# Binder swaps against an HxlR family transcriptional regulator

The target is an HxlR family transcriptional regulator from Bacteroidota.

Target sequence: MEKIYKIGSKTFNCPVALASNVINGKWKLQIINLLSSAEKVRYHVLKNDIVGISEKMLIQHLRELEADGLVSRKVYPVVPPMVEYALTKAGKNFVPVISSLREWGEQYKK

Starting minibinder sequence: NNISEEDIKELIKVIPEDPFLMFVAKILIKRYKGGSEKEKRRVLEYAKIEAGSYMAAYVLLYAQ

Every structure and every change in binding described here is a computed prediction, not a measurement.

## Around the target's R73 and K56

Does F20E+A51F weaken or strengthen the binder's predicted grip? It strengthens it greatly. In binder helix 2, F20 lay against the target's R73 and V75; E20 keeps the V75 contact and forms a salt bridge with R73. In helix 3, A51 only grazed target Y43, whereas F51 rests on target P81, M82 and V83. Binder L28 also reaches P81, while binder E50 loses its packing against target R42.

Both the charge pairing and the added hydrophobic contact plausibly help, but their shares cannot be separated here. This variant becomes the parent sequence, the best so far and the basis for further swaps.

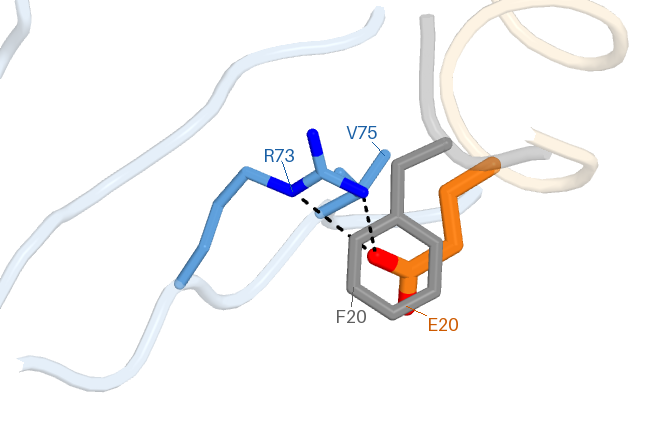
F20E beside target R73 and V75, with the old side chain gray, the new one orange and the target's residues blue. Only one of the repeated predictions is pictured each time, with dashes for its possible hydrogen bonds; some don't hold up in repeat predictions, and the text doesn't count them.

With D7A, would you expect a stronger or weaker binder? Neither; the prediction is comparable to before. D7, in binder helix 1, touches target K56 and forms a salt bridge with it. Alanine keeps the touch without the charge, which suggests that this bridge is dispensable. The parent sequence stays as it is.

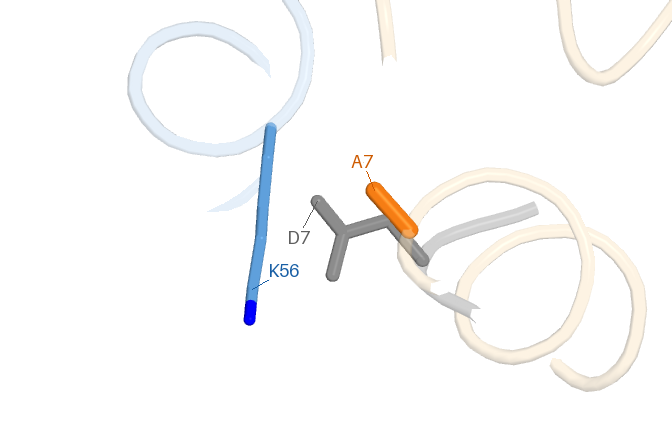
D7A beside target K56.

What is the expected effect of D18P on binding? It is expected to diminish binding sharply. D18 sits in the binder loop before helix 2 and pairs with target R73. With proline there, the binder cannot be placed reliably on the target. The lost charge or a constrained loop could be responsible, and the swap is dropped.

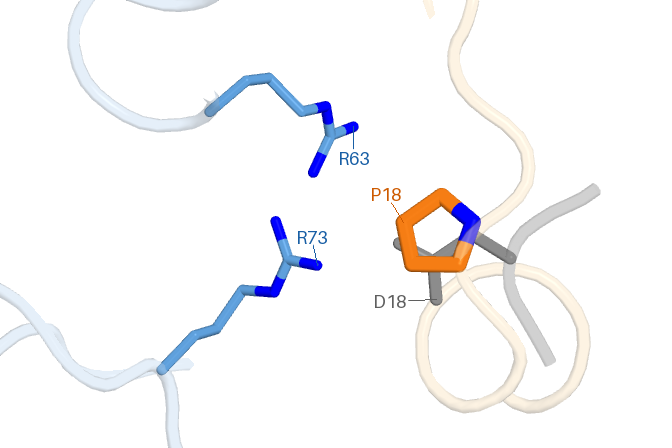
D18P with target R63 and R73.

Would you class L21P as a gain, a loss or neutral? A large predicted loss. L21, in binder helix 2, hardly reaches target R73, yet its replacement leaves no trustworthy bound arrangement. The likely cause lies in the fold, since proline lacks the backbone hydrogen that a helix uses for hydrogen bonding. L21 stays.

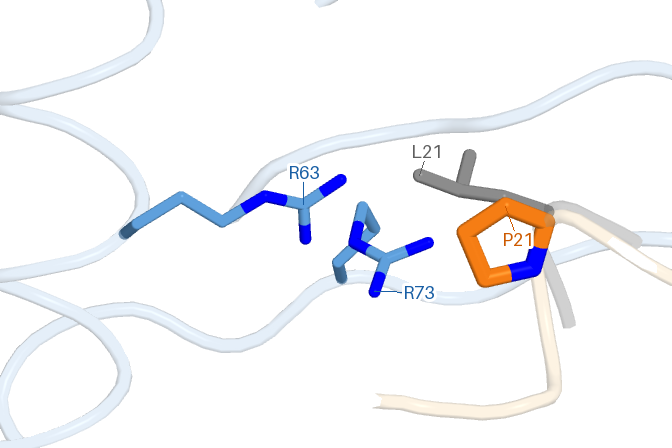
L21P with target R63 and R73.

Does E10T damage the interface? No, predicted binding holds. E10, in binder helix 1, only brushes target K56 in this parent sequence, and threonine makes no lasting contact with the target. There seems to be little to lose, and the swap is not kept.

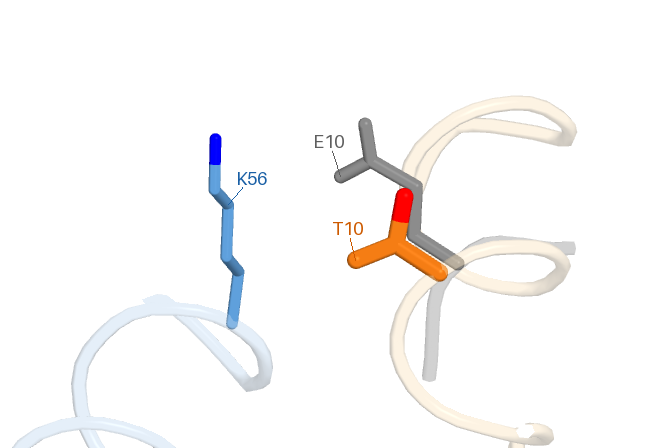
E10T beside target K56.

Say we put E20K into the binder: gain, loss or no real change? A predicted loss. Lysine still lies against target V75, but the salt bridge with target R73 is gone and a positive side chain now sits near a positive partner. This supports a role for the negative charge at binder position 20, and E20 is retained.

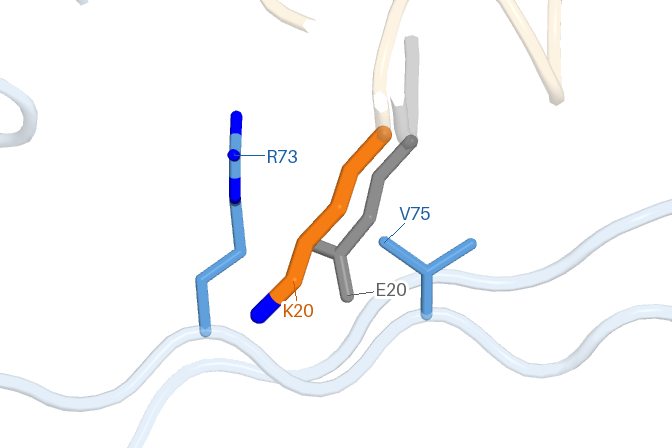
E20K beside target R73 and V75.

## Facing the target's P81 and Y43

Does V24Y weaken or strengthen the modelled grip? It weakens it severely. V24, in binder helix 2, sits against target P81, and the tyrosine variant yields no dependable model of the complex. A large ring probably cannot fit the space that suits valine, so the parent sequence keeps V24.

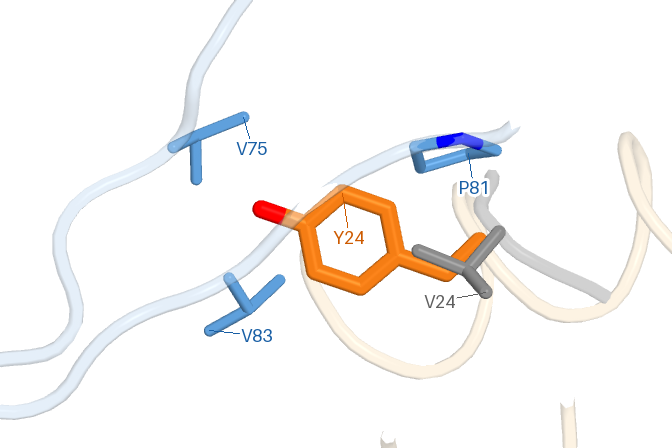
V24Y with target V75, P81 and V83.

Would G52I make a stronger or weaker binder? A much weaker one, by prediction. G52 lies in the turn between binder helices 3 and 4, just skimming target Y43 and E55. With isoleucine, no convincing placement emerges. Glycine takes little room and allows backbone angles that other residues resist, and this turn may need either property. The swap is discarded.

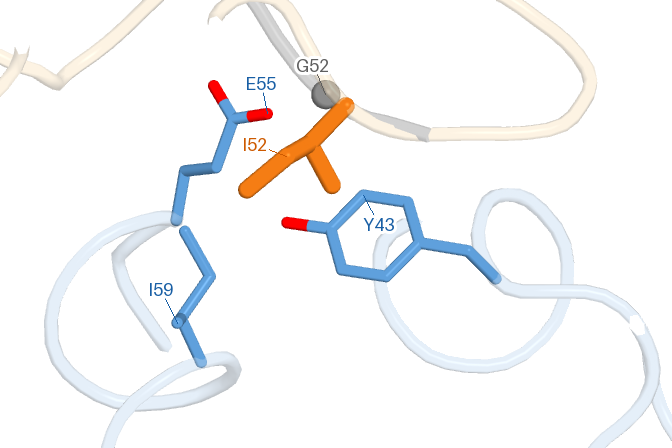
G52I with target Y43, E55 and I59.

## Contacts with the target's R63, R42 and P77

In short, what should V14L do to binding? It is expected to enhance it. Both valine and leucine at this position in binder helix 1 lean on target R63, and binder L11 picks up contact with target K56 relative to the parent sequence. The longer leucine may seat the helix better against the hydrocarbon stems of these charged residues. V14L joins the parent sequence.

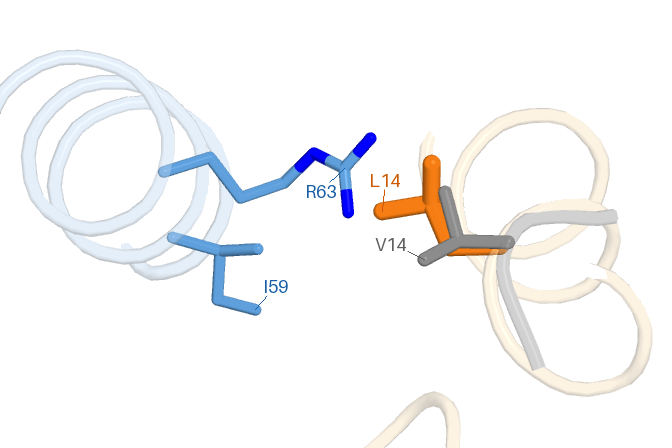
V14L beside target I59 and R63.

Is E50I a gain, a loss or neutral? A computed loss. E50, in binder helix 3, makes a salt bridge with target R42 and a hydrogen bond to target H44. Isoleucine trades these for nonpolar contact with target V83.

Other contacts shift too. Binder F23 meets target V75, binder I49 forms a backbone hydrogen bond with H44, and binder F51 gains target R73. Meanwhile, binder F51 and L28 lose target P81, and binder I3 leaves target E55. The new contacts apparently fail to repay the lost ones, and E50 stays.

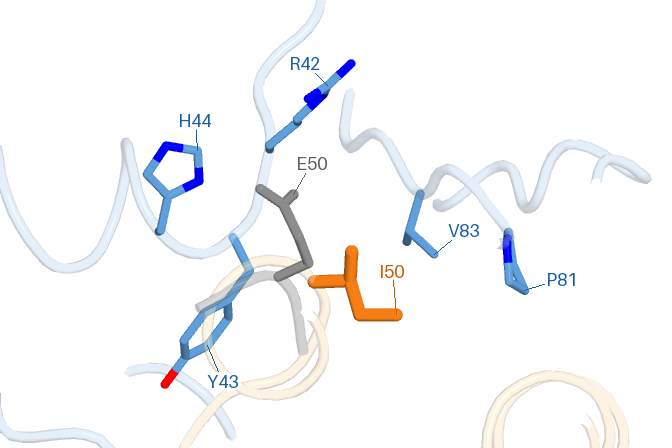
E50I with target R42, Y43, H44, P81 and V83.

Does F23I harm the interface? No, it is predicted to benefit binding. F23, in binder helix 2, rests on target P77. The smaller isoleucine scarcely reaches that proline, but binder I27, a helical turn away, now settles against it. Removing the ring may let the helix fit the target's loop more comfortably. F23I is carried forward in the parent sequence.

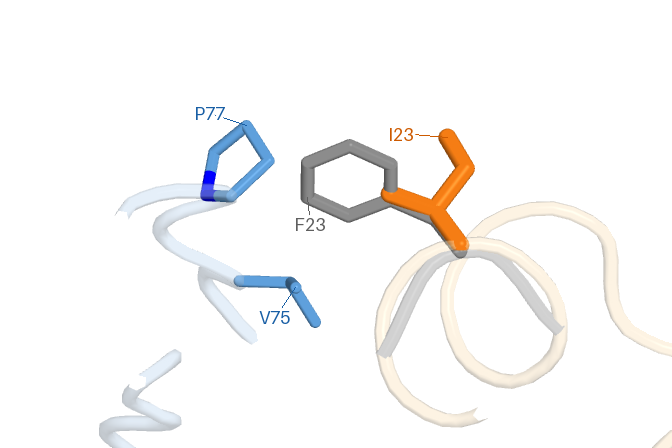
F23I beside target V75 and P77.

## The target's proline-rich loop and the Y43 surface

Suppose we introduce V24W: gain, loss or no real change? A large loss in the prediction. Tryptophan keeps valine's contact with target P81 and adds target V75, while binder D18 gains a salt bridge with target R63. However, binder E20 comes off V75, binder I27 comes off target P77, and binder E50 loses its hydrogen bond to target H44. As with tyrosine, excess bulk seems to disturb the fit, and the swap is dropped.

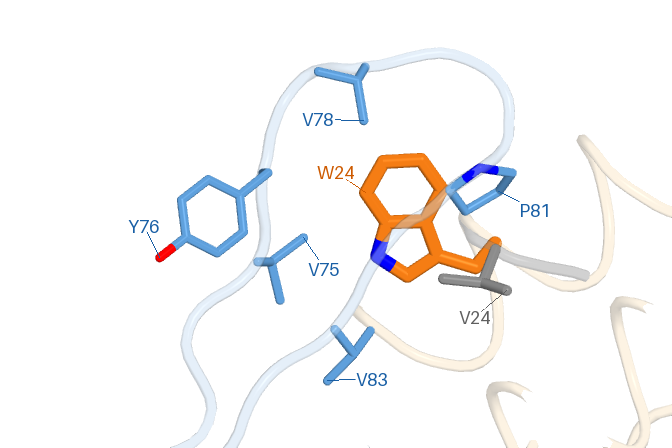
V24W with target V75, Y76, V78, P81 and V83.

Does G52N loosen or tighten the predicted grip? It loosens it greatly. Asparagine presses against target Y43 and I59, where the binder's glycine made only glancing contact with the target. Since a polar and a nonpolar replacement both fare badly, the turn probably depends on glycine's small size or backbone freedom. G52 remains.

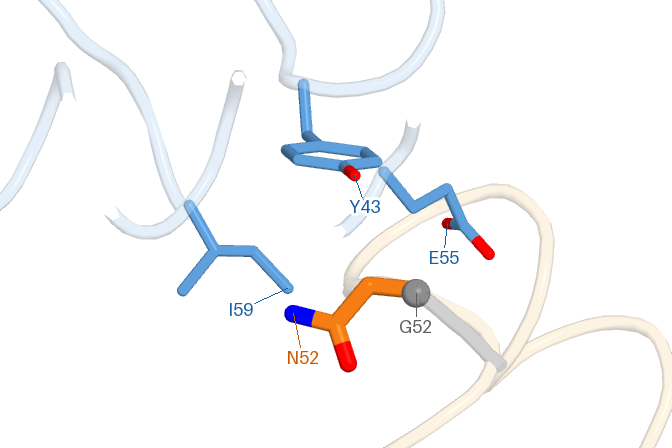
G52N with target Y43, E55 and I59.

If R31T were made, would you call the binder stronger or weaker? Neither; modelled binding is much as before. R31, in binder helix 2, lies along target V79, which the shorter threonine only just reaches. That contact appears to contribute little, and the parent sequence is unchanged.

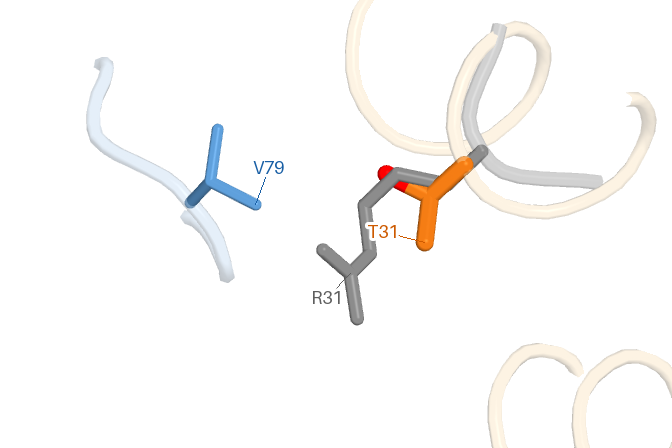
R31T beside target V79.

## The target's K56 helix and its strands

What effect should E10T have on the current parent sequence? It is expected to have essentially none. This time binder E10 forms a salt bridge with target K56, and threonine again has no stable target contact. As in the D7A step, a charge pair with K56 seems expendable when removed alone. The swap is not adopted.

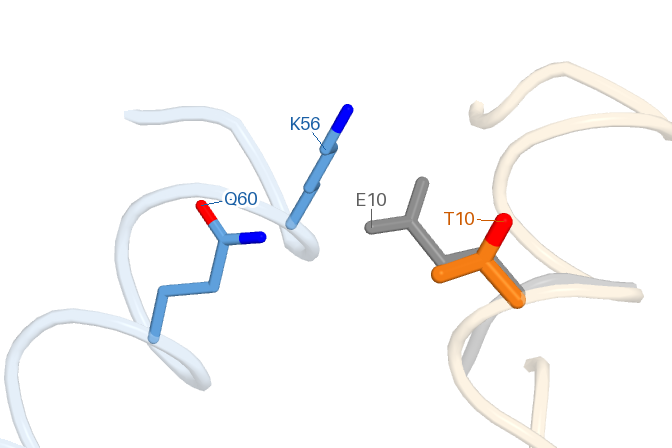
E10T with target K56 and Q60.

How would you label L21F: gain, loss or neutral? Neutral, as computed. The binder's leucine only grazes target R73, whereas phenylalanine spreads across target R73, V75 and V83. Binder D18 also gains a salt bridge with target R63. These added contacts do not explain the flat outcome, and L21 stays.

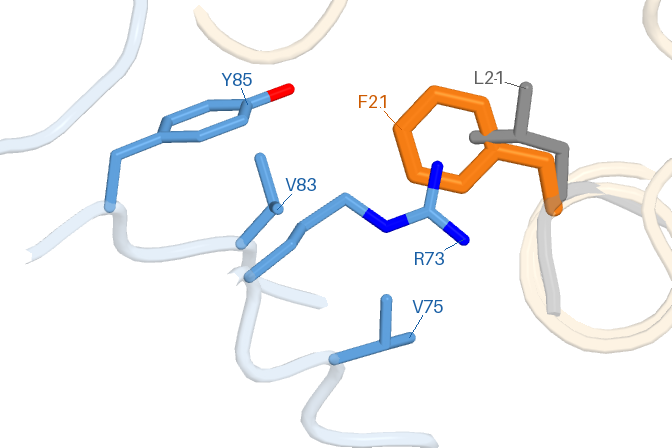
L21F with target R73, V75, V83 and Y85.

Does L11P damage the interface? Yes, predicted binding suffers. Proline in binder helix 1 still touches target K56 and I59, as leucine does. But binder D7 loses both its packing and its salt bridge with K56, and binder E10 loses its bridge as well. Proline probably distorts the helix, and losing these interactions together may add to the cost. The swap is set aside.

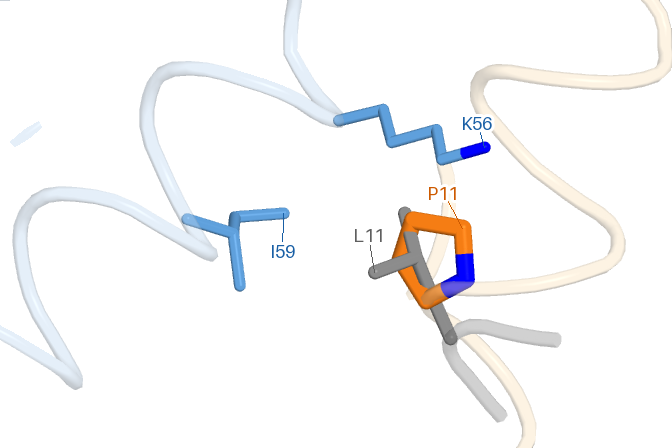
L11P beside target K56 and I59.

Say we build I3R into the binder: gain, loss or no real change? No real change is predicted. I3, in the binder's N-terminal loop, rests against target E55. Arginine finds no steady partner despite its opposite charge, and binder D7 loses its salt bridge with target K56. This end of the binder seems to matter little, and the swap is not kept.

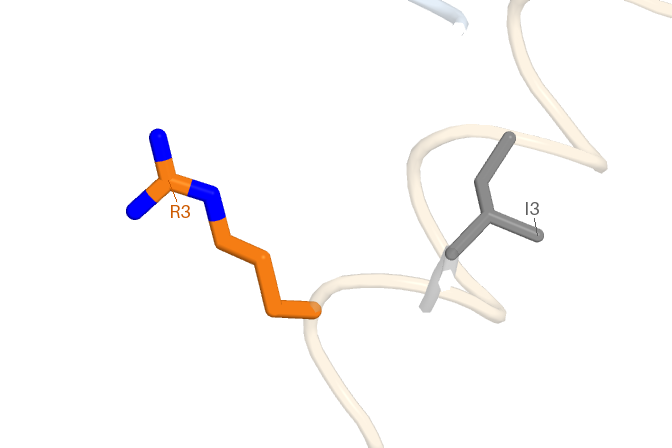
I3R, with the old binder laid onto the new pose and no target residue close enough to be drawn.

## The interface as a whole

The best design overall carries V14L+F20E+F23I+A51F. It is predicted to bind far better than the starting design, and its interface is modelled with confidence.

Final sequence: NNISEEDIKELIKLIPEDPELMIVAKILIKRYKGGSEKEKRRVLEYAKIEFGSYMAAYVLLYAQ

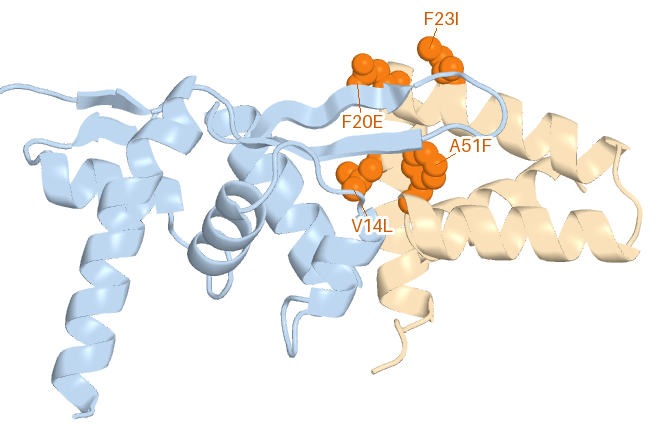
The whole final complex, with the target pale blue, the binder pale orange and the side chains that differ from the start as orange spheres.

The predictions favor a closely fitted hydrophobic surface against the target's stretch from P77 to V83. Binder V24, I27, L28, Y46 and F51 gather around target P81, with Y46 also hydrogen bonding to its backbone, although F51 is never tested apart from E20. Size matters: compact valine is favored at binder position 24, and isoleucine over phenylalanine at 23. Along the target helix bearing I59 and R63, binder L11 and Y54 cover the isoleucine, and leucine is favored over valine at binder position 14, facing the arginine.

They also favor acidic side chains at binder positions 18 and 20, facing target R73, and at 50, facing target R42 and H44. The case for position 18 is less certain, because proline is its only tested replacement. Binder positions 3, 7, 10 and 31 tolerate the single swaps tried, and 21 accepts phenylalanine.

The predictions argue against proline at binder positions 11, 18 and 21, large aromatic rings at 24, a positive charge at 20, a nonpolar replacement at 50, and giving up glycine at 52. On this target, a side chain that touches more surface does not necessarily improve predicted binding, so judge each swap by what happens to its neighbors and the backbone as well.